User: The target is the HTH-type transcriptional regulator immR from Eubacteriales.

Target sequence: MAKDRALGIRIRELRRRQGLTQRALCEALELKASTLSQYESGQRTPDDAIKARIADFFGVSLDYLLGRDEFIQPALEKGEPFPVTVMDDSLKNLGVVRFSRLQIQEGATVEDGQLALVAFKDGRTLVRRLERKNGWVLLIAENGAYETLMVRPRDVEILGRVTHALLPLGKEKSKKSER

Starting minibinder sequence: MSRKRRILERFWEAFQRMKEGELSSEELRRLIEELERLMDEAEREGDDEYYGSLNIYYQAFRRGLRRSQ

Co-folded model of the target and the binder:
């Protein structure tokens, strides 16, 4: 009972830290929406296979997920990497697909040609390749279906540099291949 | 401009103020609480893009609050 509630809280915290709705996580784990809601509330306990899949998805140990490891607030210090989950296909040409996990180095300098997490003046947040030219910042998707955005430096905030991408290797390839 | 865009723009502006040291701990707590409510709404609507953008600000303000303490 208490272990089930603690596990559910930890799943929710991991999910929210990466910016995922329950629906998005259900899709990534191939679970029904009601099932994840029940896990997070403690109404239902995932079996060991599902626990392992959850831990693998978030890139944490099973012991961390179960609360057996001491945990100190992650990403509290300036400059530590933090995760962002890709929710669109804007980085498709790099092989970065939906549910890939990006590692963002907060405060890192982003040179031309590198990927950055950015926030626009209108509040949107995106991951784009950054180029600077003639006093403009160009924000270029790694997918030709997306238009390049051209903004003034004062209208964009560079939140950090993308350093790594972790791809979900067993995710949907086999399902799409069968269709 | 959509209502969600106007909401996100307010958080952009608040983020700029945080960077300049212009937000008190109490103001940061109020922003965080507002973001929690908005994220719950976005989750119920299934709006993953909006939720993700809100969460970026949510986490940034939480980091700012922790550093101020």

Advisor: All structures and binding effects here are predictions from modelled interfaces, not measurements.

User: Is there any predicted binding penalty from W12Y?

Advisor: None, and no bonus either. The binder's W12, in helix 1, rests against target A119, F120 and K121. Tyrosine keeps those contacts and also reaches target E157, so a smaller aromatic ring seems to serve about as well. The starting sequence remains the working design.

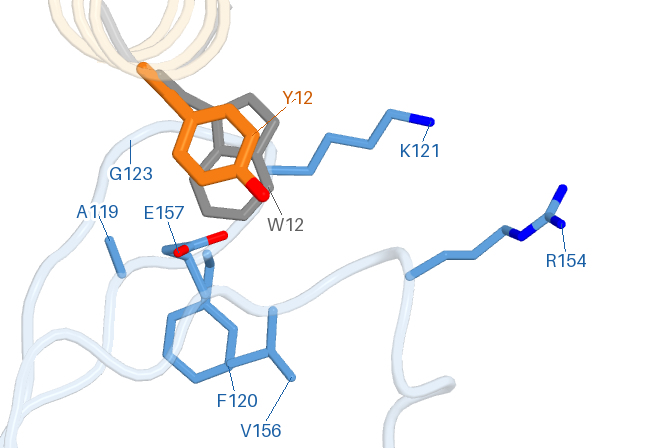
W12Y beside target A119, F120, K121 and E157, with the old side chain gray, the new one orange and target residues blue. Dashes in these pictures mark polar contacts in a single prediction; the description keeps to bonds found in a majority of the models.

User: Would the E43D+S53A mutant bind better or worse than the working design?

Advisor: Worse, by prediction, so it is dropped. In helix 2, the shorter D43 keeps the salt bridge to target R15 and the hydrogen bond to the target's Q22 backbone, but fits less closely against Q22. In helix 3, alanine lacks the hydroxyl of S53 and loses its hydrogen bonds to target T125. That may be the greater loss, though the pair does not separate them.

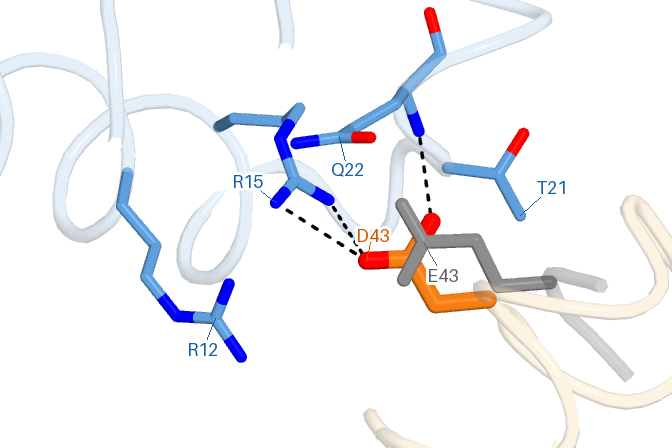
E43D with target R12, R15, T21 and Q22.

User: Should I prioritize S53H when choosing which binders to make?

Advisor: Yes, predicted binding rises, and this becomes the working design. Histidine preserves the hydrogen bonds to target T125 and its backbone, while its ring lies against target R124 and T125. Adding surface without giving up polar contacts probably helps. Other contacts change too: binder R62 gains a salt bridge to target E13, and binder D48 loses one to target R98.

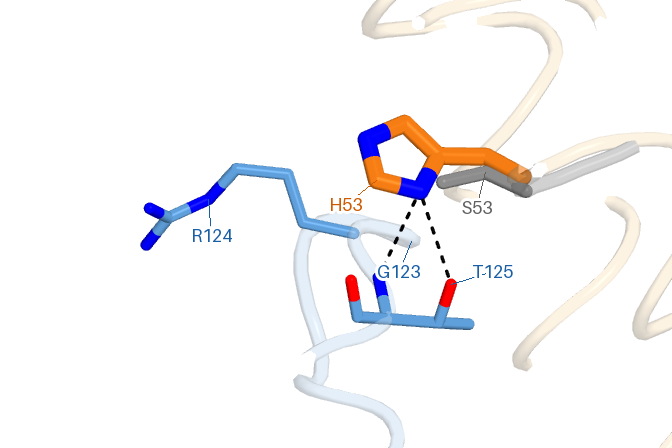
S53H with target G123, R124 and T125.

User: True or false: E36D would boost affinity for the target.

Advisor: False; predicted affinity stays about level. The binder's E36, in helix 2, only grazes target R16, whereas aspartate forms a salt bridge with it. The new pairing brings no clear benefit, so E36 stays.

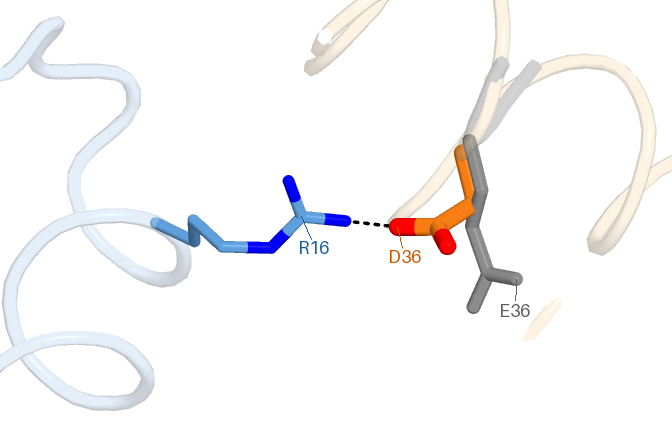
E36D with target R16.

User: Does W12D+D48T carry a binding penalty?

Advisor: Yes, a large predicted one, and the pair is discarded. In the working design, W12 lies along target A119, F120 and K121 and hydrogen-bonds to the backbone there, while D48 in helix 3 hydrogen-bonds to target T21. The mutant cannot be placed reliably, so its contacts are unknown. Trading a broad ring for a small charged group is a plausible cause, but D48T may contribute.

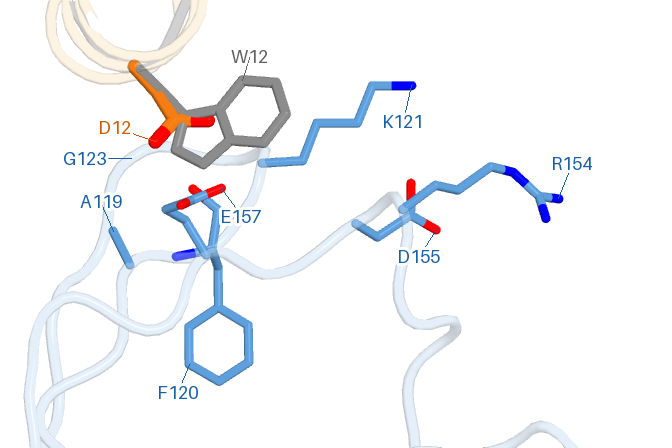
W12D laid onto the earlier design's pose, near target A119, F120 and K121.

User: Would M39L bind better or worse than the working design?

Advisor: Neither; it is predicted to bind about the same. Methionine and leucine at this helix 2 position both just brush target R16, so there seems to be little at stake. M39 is kept.

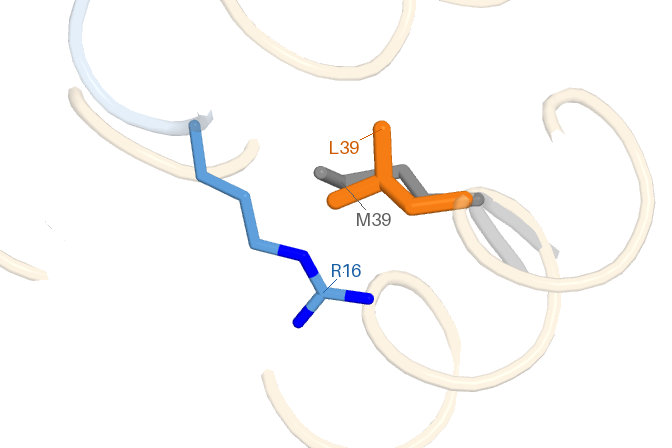
M39L with target R16.

User: Should I put R5Q high on my list?

Advisor: There is no particular reason to, as predicted binding is essentially unchanged. The binder's R5, in helix 1, forms a salt bridge with target D122 but sits near the positive target R124. Glutamine gives up both attraction and repulsion, which may cancel, and only skims D122. R5 stays.

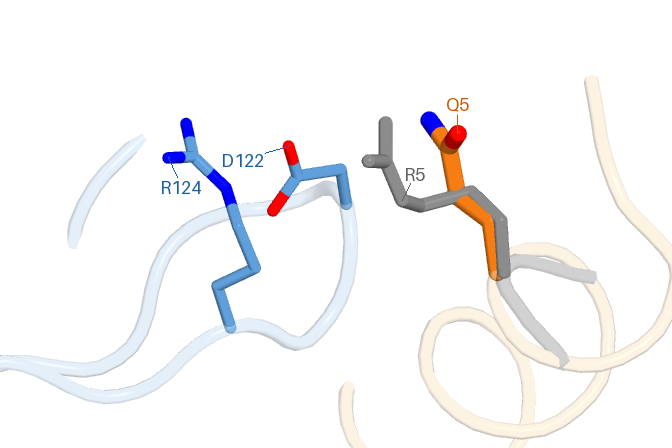
R5Q with target D122 and R124.

User: True or false: R5Y would raise affinity.

Advisor: False; computed affinity holds about steady. Tyrosine gives up the salt bridge to target D122 and leans on target R124 instead. With arginine, glutamine and tyrosine faring alike, position 5 looks tolerant, and the working design stands.

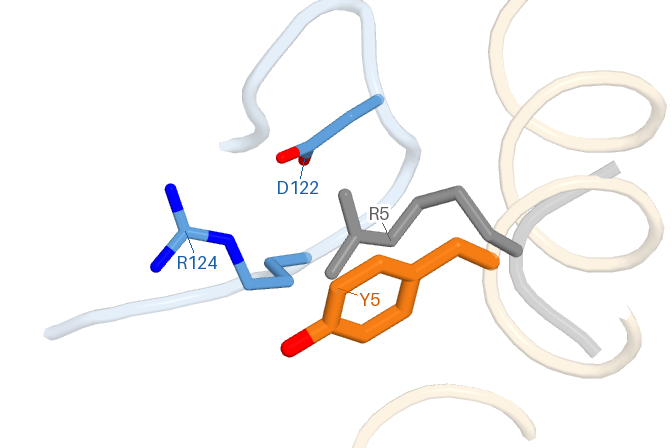
R5Y with target D122 and R124.

User: Any binding penalty from E43P?

Advisor: Yes, a penalty is predicted, so E43 is retained. The glutamate pairs with target R15, touches target T21 and Q22, and hydrogen-bonds to the Q22 backbone. Proline holds no lasting contact with the target. It has no charge and lacks the backbone NH that supports a helix, so it may also distort helix 2.

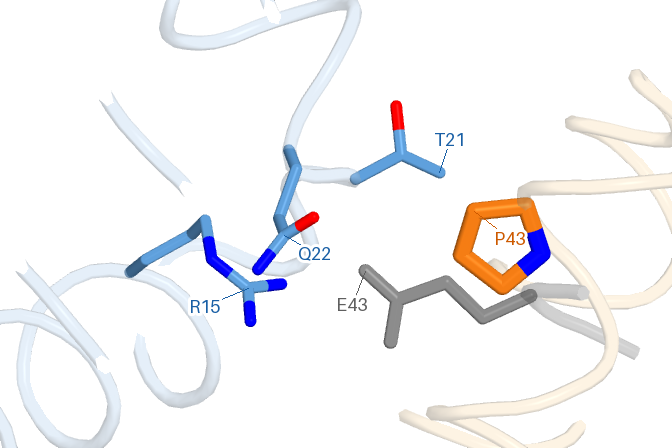
E43P with target R15, T21 and Q22.

User: Would E36Q do better or worse than the working design?

Advisor: About the same in the predictions, and it is not adopted. Glutamine grazes target R16 just as glutamate does. Together with E36D, this suggests that charge at binder position 36 matters little.

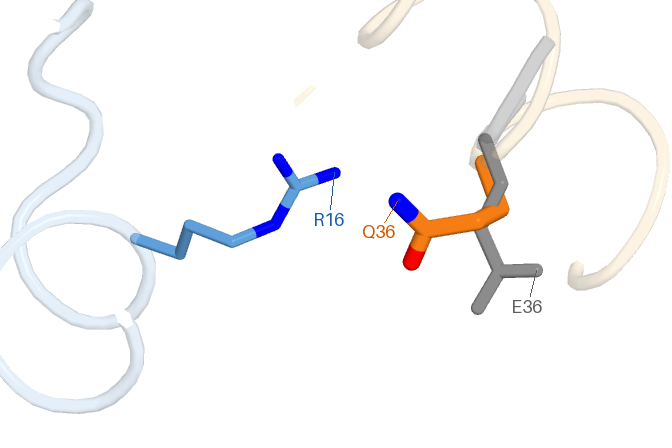
E36Q with target R16.

User: Should I prioritize D40F+I56L?

Advisor: No, predicted binding falls sharply, so set it aside. The binder's D40, in helix 2, forms a salt bridge with target R12, and I56, in helix 3, sits against target T125. Phenylalanine cannot supply that charge, and leucine branches differently from isoleucine. No trustworthy binding arrangement emerges, so neither substitution can be singled out.

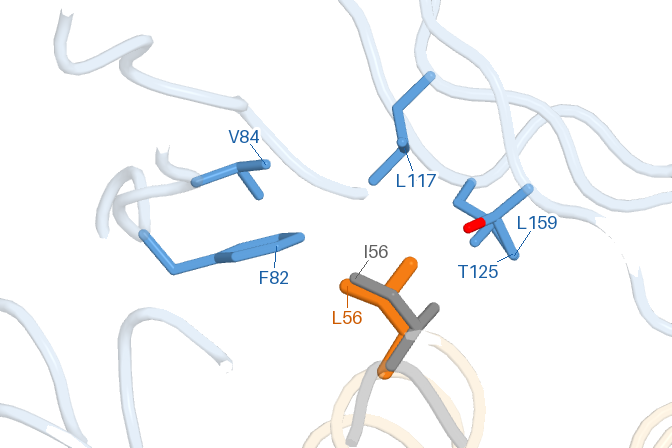
I56L with target F82, V84, L117, T125 and L159.

User: True or false: M39Y+I56Y would boost affinity.

Advisor: False; predicted affinity drops steeply, and the pair is not kept. Y39 meets target R16 more fully than methionine does, and Y56 reaches beyond target T125 to F82, L117 and L159. Yet helix 1 loses ground: binder F15 and K19 no longer lie against target E157, and W12 loses its hydrogen bond to the target's A119 backbone. The extra bulk may unsettle the fit, though these losses alone need not explain the drop.

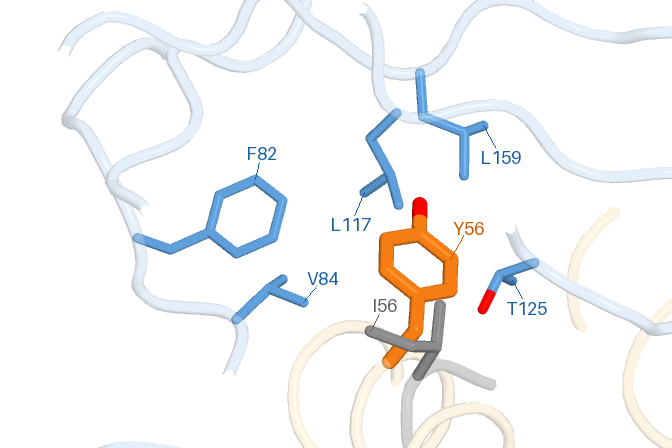
I56Y with target F82, V84, L117, T125 and L159.

User: Is any binding penalty expected from N55E+I56V?

Advisor: None; it is a large predicted bonus, and this becomes the working design. The binder shifts on the target. N55, in helix 3, hydrogen-bonds to the backbone of target R16 and G19, whereas E55 lies against the strand residues V84 and T85, hydrogen-bonds to T85 and its backbone, and forms a salt bridge with target R101. The smaller V56 keeps target T125 and adds the hydrophobic L117.

Binder D48 and Y51 now meet target M87, and D48 regains its salt bridge to target R98. Helix 1 loses the same contacts as in the previous mutant, so a better seating of helix 3 probably outweighs them. The credit belongs to the pair.

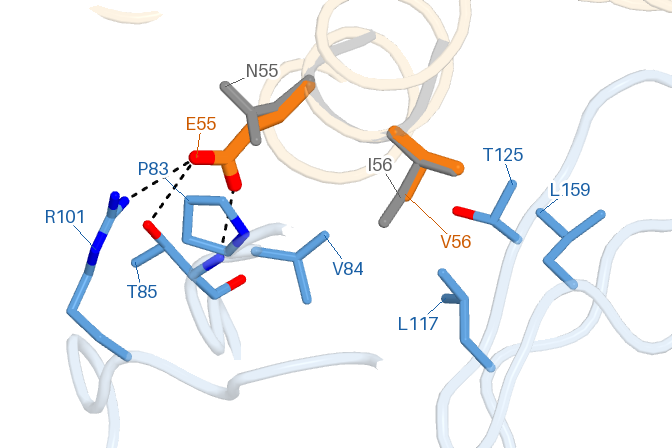
N55E+I56V with the old binder laid onto the new pose, near target V84, T85, R101, L117 and T125.

User: Would Y57K bind better or worse than this working design?

Advisor: Worse, according to the prediction, so Y57 stays. This helix 3 tyrosine covers target G123 and T125 and hydrogen-bonds to the G123 backbone. Lysine keeps the G123 contacts but loses T125, and binder W12 no longer lies against target F120. The ring likely offers a broad surface that a thin, flexible chain cannot.

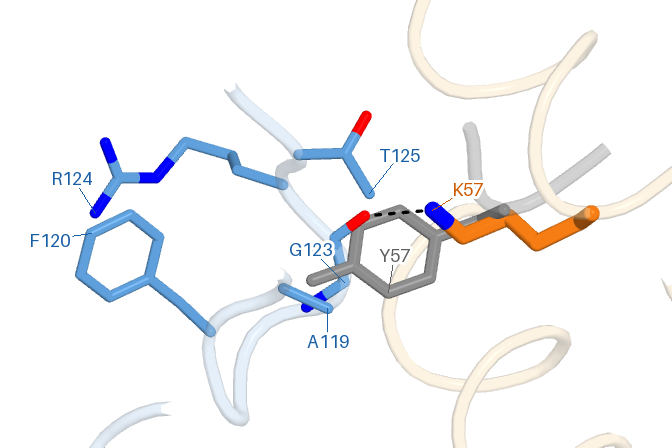
Y57K with target F120, G123, R124 and T125.

User: Is E55T+V56S one to prioritize?

Advisor: No, predicted binding falls a long way, and the pair is dropped. The binder shifts again, with T55 beside target G19 instead of V84, T85 and R101. S56 hydrogen-bonds to target T125 but leaves L117, and binder D48 and Y51 lose their hold around target M87 and R98. This suggests that the long acidic side chain, the small hydrophobic one, or both help seat helix 3.

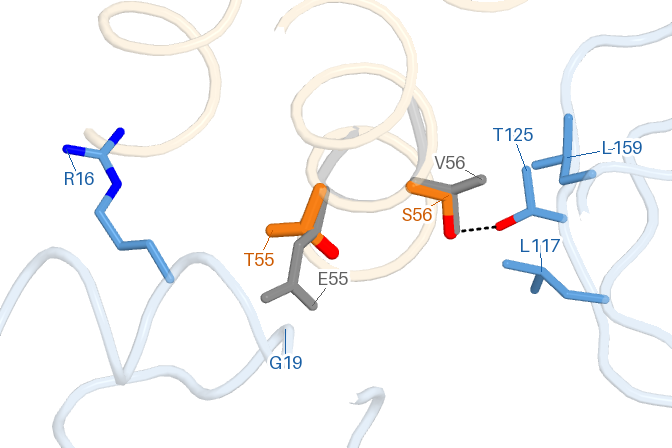
E55T+V56S with the old binder laid onto the new pose, near target R16, G19, L117 and T125.

User: True or false: D48T+R67H would improve affinity.

Advisor: False; computed affinity goes down heavily, so neither is kept. Both substitutions remove salt bridges from helix 3. T48 still touches target M87 but cannot pair with target R98 as aspartate does. H67, shorter than arginine and mostly uncharged, loses target E106 and makes only glancing contact with target K78.

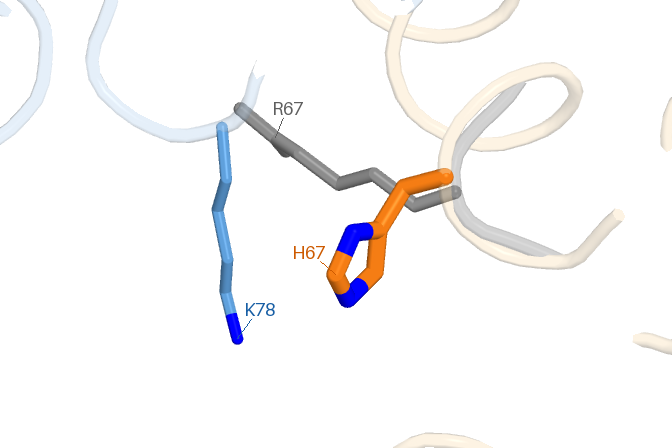
R67H near target K78, with the old binder laid onto the new pose.

User: Any binding penalty from D48N+R67L?

Advisor: Yes, a large one is predicted, and the working design is unchanged. N48 is close to aspartate in shape and keeps target M87, but loses the salt bridge to target R98. L67 loses target E106 and finds no stable partner, while binder R63 comes off target F82. Both mutants at these positions point to charge pairing as important, without showing which end of helix 3 matters more.

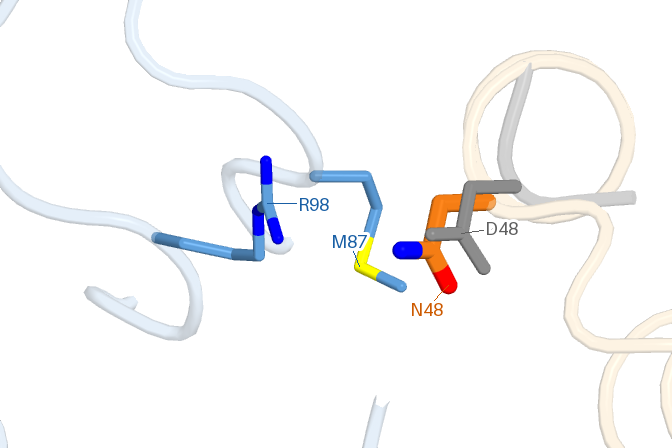
D48N with target M87 and R98.

User: Would L8R+F15R bind better or worse than the working design?

Advisor: It is predicted to bind better, and both substitutions are carried forward. In helix 1, R8 keeps leucine's contact with target G123 and adds a hydrogen bond to the target's D122 backbone, despite nearing the positive target R124. Binder position 15 trades phenylalanine's contact with target L159 for a salt bridge to target E157. Long polar side chains seem to suit this acidic edge, though their separate contributions are unknown.

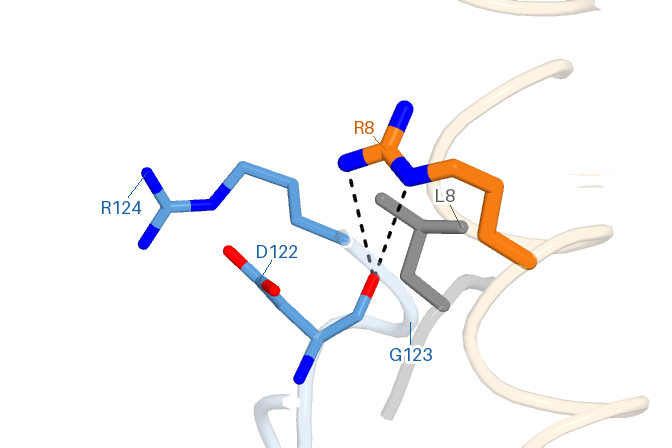
L8R with target D122, G123 and R124.

User: Which design comes out best overall?

Advisor: The one combining L8R+F15R+S53H+N55E+I56V, which is predicted to bind far better than the start and has a confidently modelled interface.

Final sequence: MSRKRRIRERFWEARQRMKEGELSSEELRRLIEELERLMDEAEREGDDEYYGHLEVYYQAFRRGLRRSQ

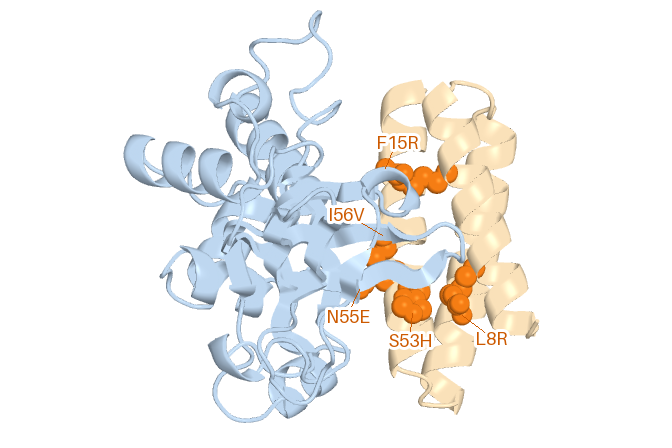
The final complex, with the target pale blue, the binder pale orange and the side chains that differ from the start as orange spheres.

User: What does this target want from a binder?

Advisor: The predictions favor helix 3 lying across the target's strands. At its center they favor H53, which both covers and hydrogen-bonds to target T125, and an aromatic Y57 over target G123 and T125. They also favor the combination of an acidic E55 bonding to target T85 and a compact hydrophobic V56 against target L117. Complementary charges flank this center: binder D48 pairs with target R98, and binder R63, R66 and R67 meet the acidic patch of target E80 and E106.

On helix 1, they favor an aromatic residue at position 12 against target F120 and K121, with R8 reaching the target's D122 backbone and R15, Q16 and K19 engaging target E157. Binder positions 5, 36 and 39 tolerate the single substitutions tried before the binder shifts, and helix 2 is absent from the final interface.

The predictions argue against proline at binder position 43, lysine at 57, and neutralizing 48 and 67 together. Mutants with aspartate at 12, alanine at 53, or leucine, tyrosine or serine at 56 also fare worse, although each carries a second substitution that may share the blame.